User: The target is a DUF2344 domain-containing protein from Euryarchaeota: MSTNIRKLAGFVKALEKIGFNFNVRLFNNRLKLQKFVFLAKQYGIDLGYNFNLYIRGPYSPLLAEDYYRLSEEIEPIRVELPDDFLRLIKNKSERWLELASTVVMVKNRYPSIDDEKIIKIVLGNKPFTNEKELKKIICKLRKHKAI

The starting design is an 87-residue minibinder: MKKEKLSPEELEELGKEAFEIMLRVAEKRLEDPNYKPKERYLVKYEFPDGAYGEYEVESKEAALRLIEYISREPDEDEPIISLEEID

Folding the sequences together gives this model.
């Protein structure tokens, strides 16, 4: 049994602390888990999944394969989640998580990029948002040390 | 529109290509704000929950490759996707 899925099981159990009880049958739970696992990498929590930028933000197909397997008997590996990470993601909407994770992915792609240029890239692809919203998201990401 | 399911590894490989396509024009405009591709295509999408967006791409081939990636979206709400050539 791969170490990735055992870490994922531990990660999902740890998320219960903020009221996230993963249900694979719910689309919004699957979308949120993808963003949580991606954002956790910013805190050194690496479950071993690779992410590409997808329409709704970062996505890992191998993570998707594994979260359908969590109903099997999986012996979890304990994963500690830092308070900054939990405070960042607690009660965040699908929209917020999509935008925040896209910002992080752009920053990871262009490490020297400034905030104004991040905003330009994200607005160019996601016109349903605006500069004010993206500035707030960037501020929150910096406050909790995700970027 | 449903397509045959790709393996996770195949979808990852297609996703690497799509990622580069999605950022190409925006990246060039970071260096040259007036950059205008010789051909311009707009791939638009909209999800049932109201999330929507667009990607400007430099060729019809790149647009079709991006649409292929989007169409193989793993088991999620299917977006409405459109392709438009723009001036």
């Amino acid at each position: 049994m791969s170490t990735n899925i055992r870490k994922l099981a531990g990660f999902v159990k740890a998320l219960e602390k903020i009221g996230f009880n993963f249900n694979v049958r719910l689309f919004n739970n699957r979308l949120k888990l993808q963003k949580f696992v991606f954002l956790a990498k910013q805190y050194g929590i690496d479950l071993g999944y690779n992410f590409n930028l997808y329409i709704r933000g970062p996505y890992s197909p191998l993570l998707a394969e594994d979260y359908y397997r969590l109903s099997e008997e999986i012996e979890p590996i304990r994963v500690e989640l830092p308070d900054d990470f939990l405070r960042l993601i607690k009660n965040k909407s699908e929209r917020w998580l999509e935008l925040a994770s896209t910002v992080v992915m752009v920053k990871n792609r262009y490490p020297s990029i400034d905030d104004e240029k991040i905003i330009k890239i994200v607005l160019g692809n996601k016109p349903f948002t605006n500069e004010k919203e993206l500035k707030k998201i960037i501020c929150k990401l910096r406050k909790h040390k995700a970027i | 529109m449903k397509k045959e399911k790709l393996s996770p590894e195949e979808l990852e490989e297609l996703g690497k290509e799509a990622f580069e396509i999605m950022l190409r024009v925006a990246e060039k405009r970071l260096e040259d704000p007036n950059y205008k591709p010789k051909e311009r295509y707009l791939v638009k999408y909209e999800f049932p929950d109201g999330a929507y967006g667009e990607y400007e791409v430099e060729s019809k081939e790149a647009a079709l490759r991006l649409i292929e990636y989007i169409s193989r979206e793993p088991d999620e709400d299917e977006p409405i996707i459109s392709l438009e050539e723009i001036d």

Where do they meet?

Model: The binder's first helix runs across target Pro61, Leu53, Arg109 and Tyr110. Its first strand meets target Ile55 and Arg56, and its second pairs with the backbone of target Asn125. The second helix covers target Tyr54 and Ile55, while an acidic loop reaches target Phe27 and Arg30. Every structure and binding outcome here comes from computation, not experiment.

User: How does A26G+F47R+D49P stack up against the starting baseline?

Model: Roughly level in predicted binding, so the baseline stays. In the binder's first strand, Arg47 trades phenylalanine's packing against target Ile55 and Arg56 for a backbone hydrogen bond to that arginine. Binder Pro49 gives up a loop salt bridge to the same residue, and helical Gly26, like alanine, only grazes target Ile121. New hydrogen bonds elsewhere may offset the losses.

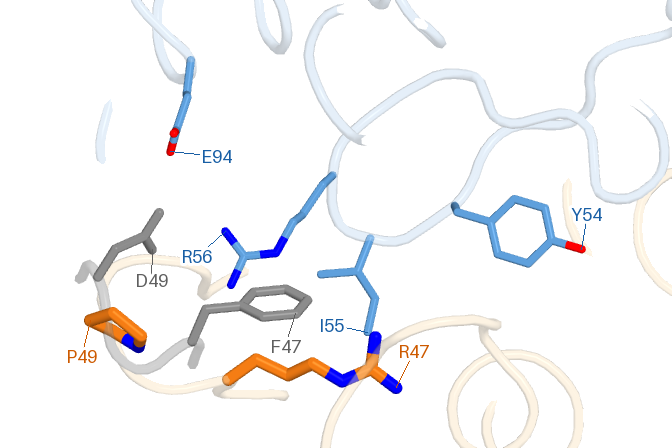
F47R and D49P near target Tyr54, Ile55, Arg56 and Glu94, with old side chains gray, new ones orange and target residues blue. Dashes in these pictures mark polar contacts in a single prediction; the text counts only contacts that most of the models share.

User: In what direction, if any, does E54Q move binding?

Model: Upward, by prediction, making this candidate the baseline. Binder Gln54 keeps the second strand's backbone pairing with target Asn125, adds a hydrogen bond to the backbone of target Gly124 and rests against target Pro127. Unlike glutamate, its amide can donate a hydrogen bond, which probably suits this stretch of backbone.

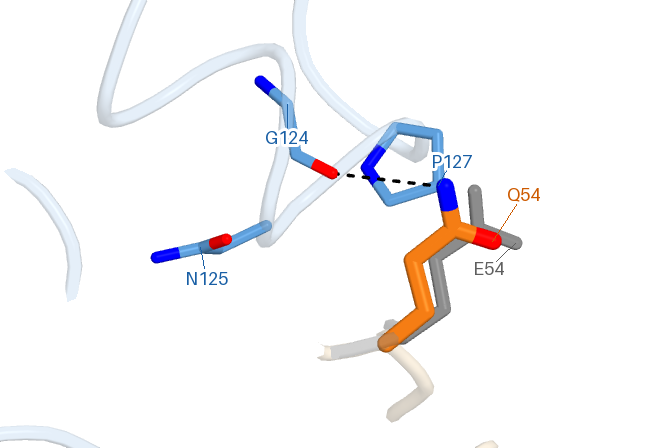
E54Q beside target Gly124, Asn125 and Pro127.

User: Is E27R+Y45R+E73Y deleterious, advantageous or neutral?

Model: Deleterious in the predictions. Binder Arg27, in the first helix, loses the salt bridge to target Arg109, and Arg45, in the first strand, loses a hydrogen bond to the backbone of target Ile55. The loop's Tyr73 gains contacts with target Asn52, Tyr59 and Pro61, apparently too little to compensate. No single substitution can be blamed.

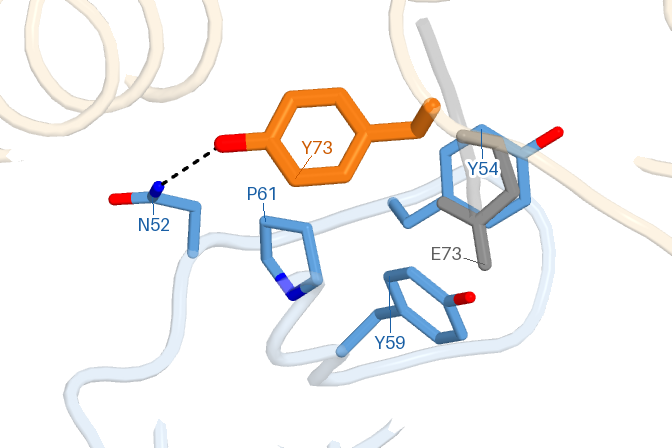
E73Y near target Asn52, Tyr54, Tyr59 and Pro61, with the old binder overlaid on the new pose.

User: Does F47L disrupt or enhance binding?

Model: It enhances predicted binding and joins the baseline. Binder Leu47 sits against target Ile55 and Arg56, as phenylalanine does. In the binder's loop, Pro79 now reaches target Ile55, and Asp75 switches its salt bridge from target Arg56 to Arg30. The smaller hydrophobic side chain may let that loop settle better.

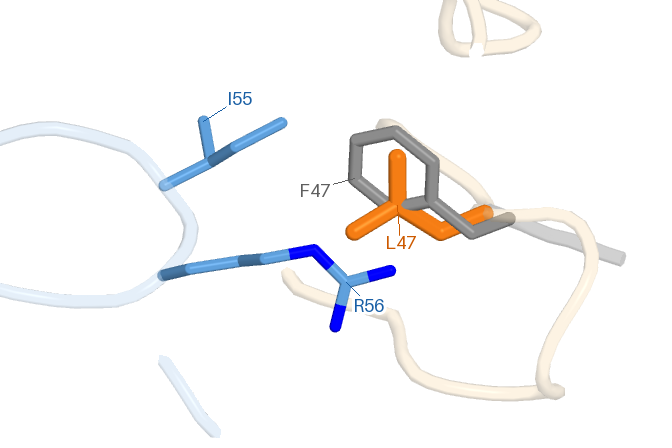
F47L against target Ile55 and Arg56.

User: Should I prioritize E20D?

Model: There is no particular reason to, since modelled binding is about the same. Shortening this first-helix side chain breaks its salt bridge to target Arg109, which suggests the pair contributes little. The baseline keeps Glu20.

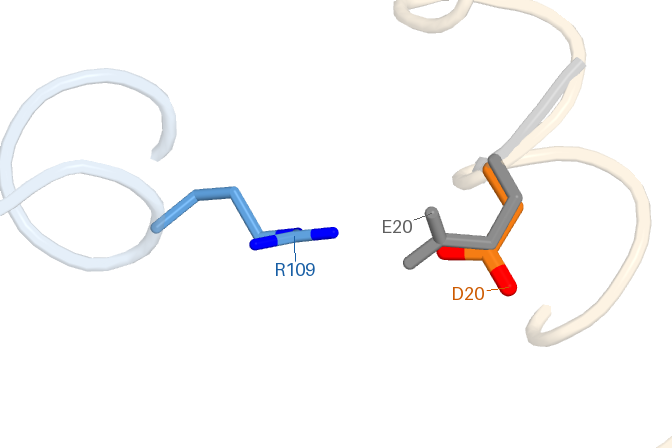
E20D near target Arg109.

User: What's the verdict on A51S?

Model: Neutral for predicted binding, so the baseline is unchanged. In the binder's second strand, alanine only brushes target Arg56, and serine only brushes target Glu98 and Phe128. The added hydroxyl finds no firm partner on the target.

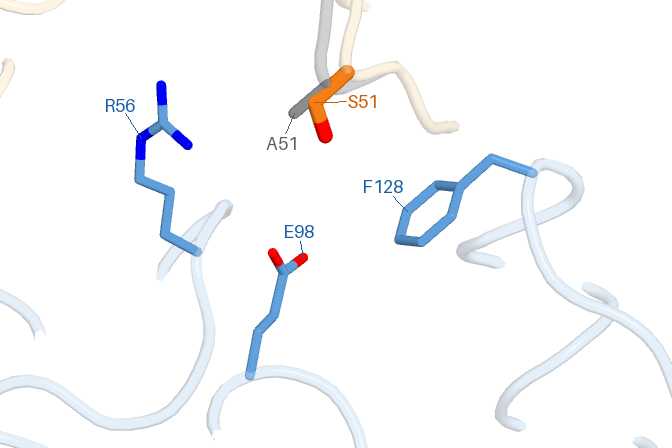
A51S among target Arg56, Glu98 and Phe128.

User: How does Q54L compare with the baseline?

Model: It is predicted to fall behind. Binder Leu54 preserves the backbone pairing with target Asn125 but loses the hydrogen bond to target Gly124 and the packing against Pro127. With glutamate also inferior, the neutral amide seems to be what helps, beyond simply removing a charge.

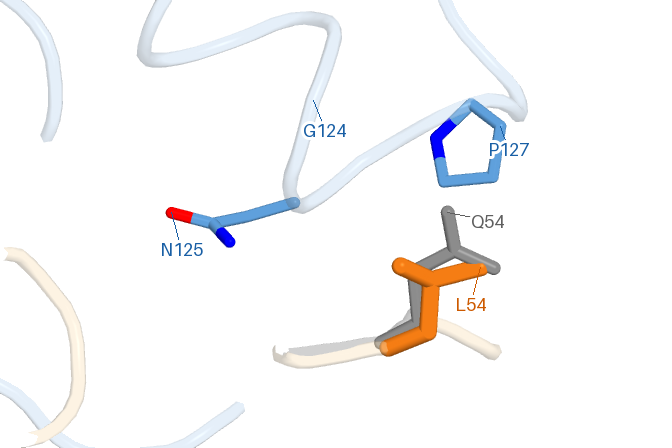
Q54L beside target Gly124, Asn125 and Pro127.

User: Which way, if any, does L11A move binding?

Model: Downward, as computed. Binder Ala11, early in the first helix, still contacts target Pro61, but a methyl group probably buries less of the proline ring than leucine does.

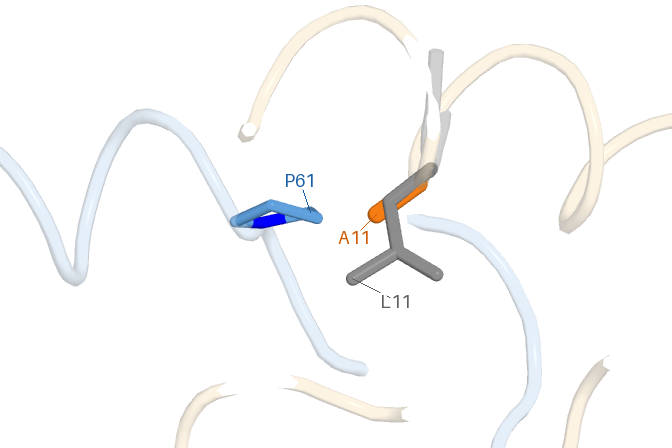
L11A against target Pro61.

User: Is L23I harmful, helpful or neutral?

Model: Harmful to predicted binding. Both side chains touch target Tyr110, but binder Leu30 loses its contact with that ring. Isoleucine branches next to the backbone, which may fit the first helix less well and shift its packing.

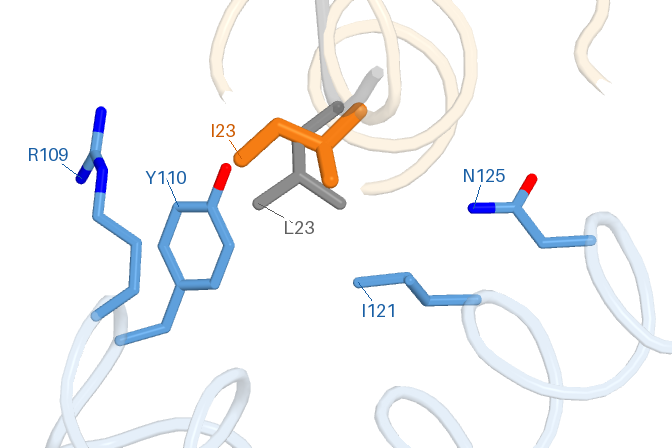
L23I among target Arg109, Tyr110, Ile121 and Asn125.

User: Does E9F alter binding?

Model: No, modelled binding looks undisturbed, and the baseline stands. Near the start of the first helix, binder Glu9 hardly reaches target Leu62, and phenylalanine finds no lasting contact. A hydrophobic ring presumably offers little without a surface to cover.

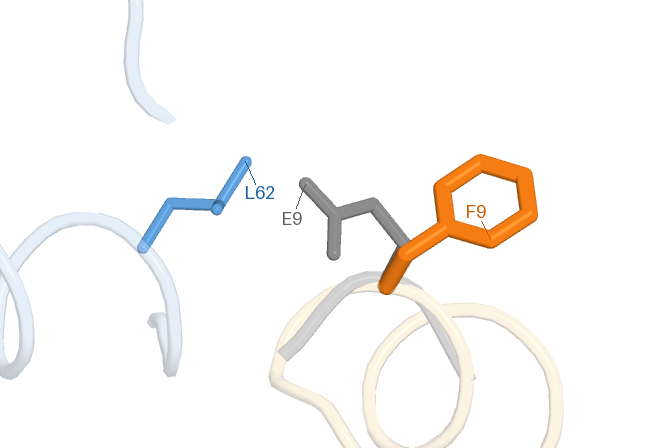
E9F near target Leu62.

User: Does E27D+L30A+D75N deserve priority?

Model: No, predicted binding falls. In the binder's first helix, Asp27 loses the salt bridge to target Arg109, while Ala30 keeps target Lys117 but lets go of Tyr110, Ile113 and Ile121. In the loop, Asn75 loses aspartate's salt bridge to target Arg30 and hydrogen bonds to target Tyr67 and Tyr68. Lost packing and lost polar contacts could both matter, and this candidate cannot separate them.

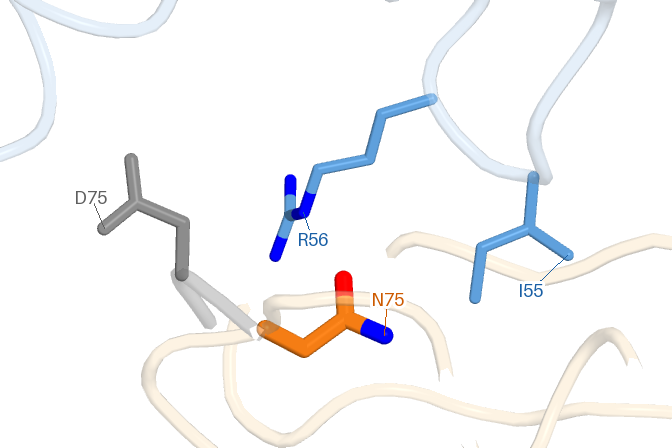
D75N near target Ile55 and Arg56, with the old binder overlaid on the new pose.

User: What's the verdict on E12K?

Model: Unfavorable, with weaker binding expected. Binder Lys12 loses the backbone hydrogen bond to target Asn52, and binder Pro8 comes away from target Pro61 and Glu65. Reversing the charge may unsettle this end of the first helix.

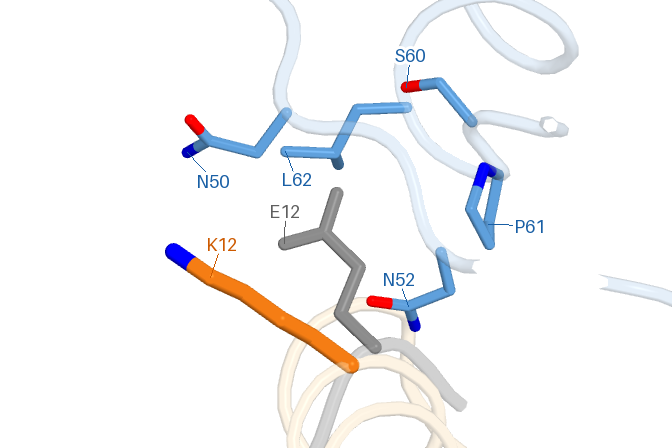
E12K near target Asn50, Asn52, Pro61 and Leu62.

User: How does Y55F stack up?

Model: About level in the predictions, so the baseline keeps Tyr55. Either ring on the binder's second strand lies against target Asn125, suggesting that the hydroxyl is dispensable here.

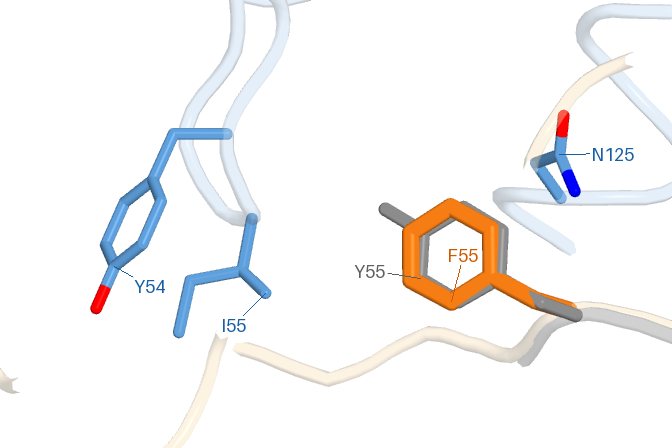
Y55F beside target Tyr54, Ile55 and Asn125.

User: In what direction, if any, does G15E+Y45F+I70L move binding?

Model: Sharply downward, by prediction. Binder Phe45 and second-helix Leu70 still touch target Ile55, but the former loses its hydrogen bond to that residue's backbone and the latter its backbone hydrogen bond to target Tyr54. In the first helix, Glu15 gains a hydrogen bond to target Asn52, while binder Pro8 loses target Pro61, Leu62 and Glu65. Added bulk may displace the helix, though no substitution is isolated.

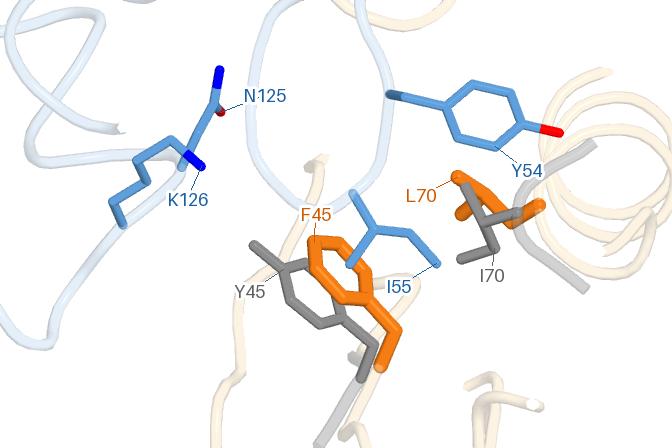
Y45F and I70L near target Tyr54, Ile55, Asn125 and Lys126.

User: Is E73Y alone deleterious, advantageous or neutral?

Model: Neutral as modelled, and it is not carried forward. Binder Tyr73 keeps the loop's contact with target Tyr54 and adds Tyr59, without evident benefit. This points toward the arginines as the trouble in E27R+Y45R+E73Y, although the baseline differs.

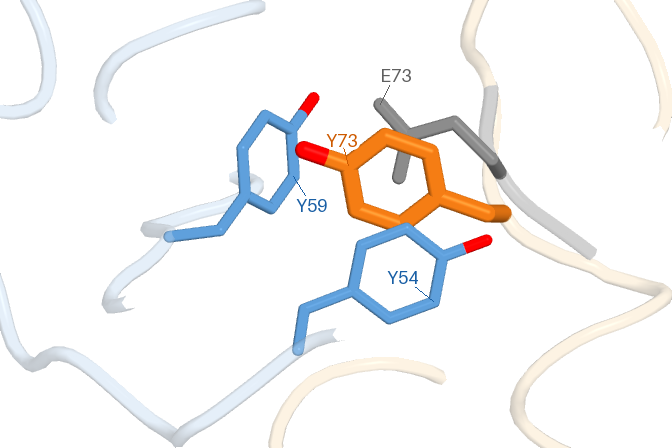
E73Y against target Tyr54 and Tyr59.

User: Does G15S disrupt or enhance binding?

Model: It is predicted to disrupt it. Where glycine only skims target Asn52, binder Ser15 hydrogen-bonds to both that residue and target Tyr54. However, binder Glu12 and Glu73 lose their respective contacts with those two. Even a small side chain may crowd this spot.

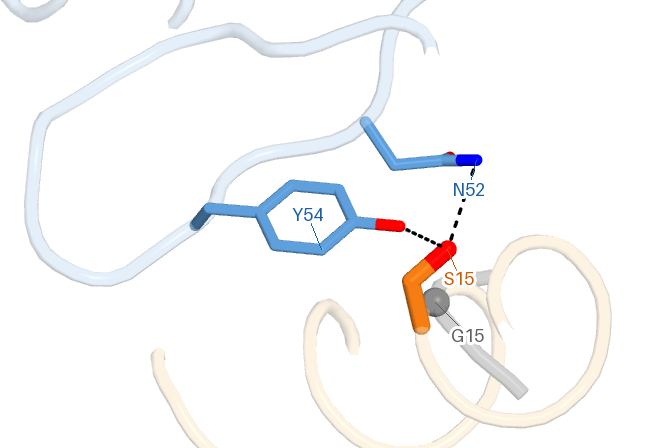
G15S beside target Asn52 and Tyr54.

User: Should I prioritize E12P+Y52T+Y69F?

Model: No, computed binding falls steeply. Binder Pro12 loses the backbone hydrogen bond to target Asn52 and may distort the first helix. On the second strand, Thr52 gives up aromatic packing against target Pro127 and Phe128. On the second helix, Phe69 keeps target Tyr54 but lacks the hydroxyl to bond with the backbone of target Leu53. Any of these could contribute.

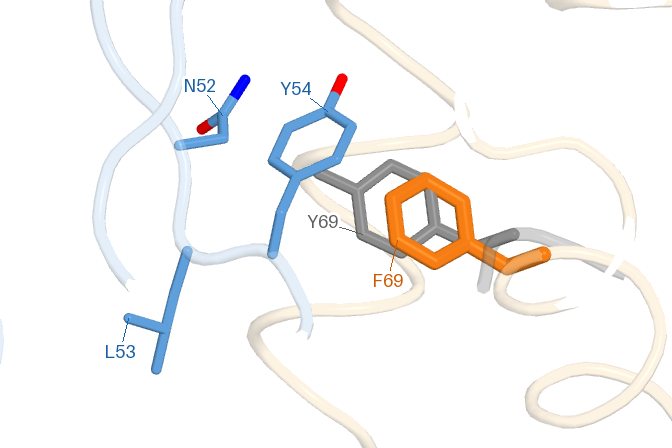
Y69F near target Asn52, Leu53 and Tyr54.

User: What's the verdict on E27L+A51S+E73D?

Model: Favorable: predicted binding improves, and this becomes the baseline. Binder Leu27 gives up the salt bridge to target Arg109, keeps target Tyr110 and adds Ile121, while binder Phe19 gains target Val106 and Tyr110. Binder Ser51 makes only glancing contacts, and Asp73 largely withdraws from target Tyr54. Better hydrophobic packing along the first helix is a plausible explanation, but Leu27 is never tested alone.

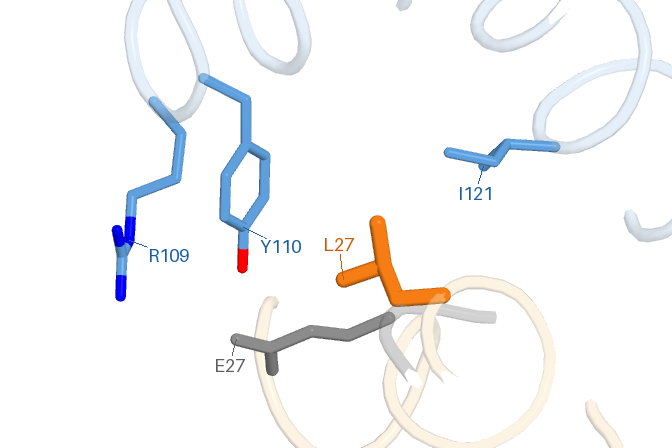
E27L among target Arg109, Tyr110 and Ile121.

User: Which design is best overall?

Model: The one carrying E27L+F47L+A51S+E54Q+E73D, which has a confidently modelled interface and is predicted to bind far better than the start: MKKEKLSPEELEELGKEAFEIMLRVALKRLEDPNYKPKERYLVKYELPDGSYGQYEVESKEAALRLIEYISRDPDEDEPIISLEEID

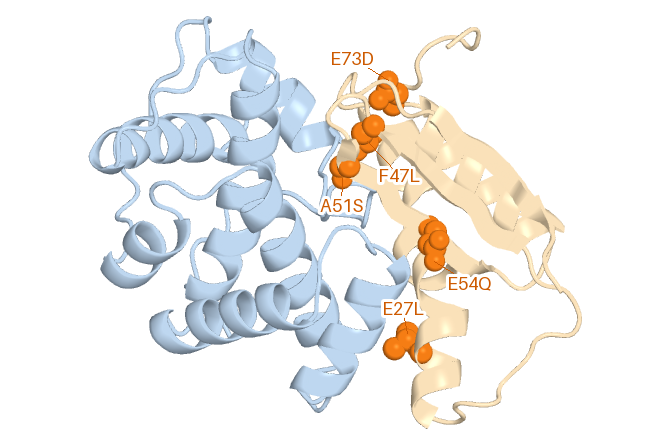
The final complex, with the target pale blue, the binder pale orange and side chains that differ from the start as orange spheres.

User: What does this target want from a binder?

Model: The predictions favor a hydrophobic face on the binder's first helix: Leu11 against target Pro61, and Phe19, Leu23, Leu27 and Leu30 across the surface around target Leu53, Tyr110 and Ile121. On the strands, they favor Leu47 against target Ile55 and Arg56, and a neutral amide at position 54 beside target Gly124. Binder Glu12 and the tiny Gly15 suit the area around target Asn52.

The binder's hydrogen-bonding Tyr45 and Tyr69 and aromatic Tyr52 also look worth keeping, though that evidence comes from combined substitutions. Positions 9, 20, 51, 55 and 73 tolerate the single changes tried.

The predictions argue against shrinking binder Leu11, reversing the charge at 12, adding a side chain at 15, or placing isoleucine at 23 or leucine at 54. They also suggest that an extra hydrogen bond is of little use when it displaces existing contacts.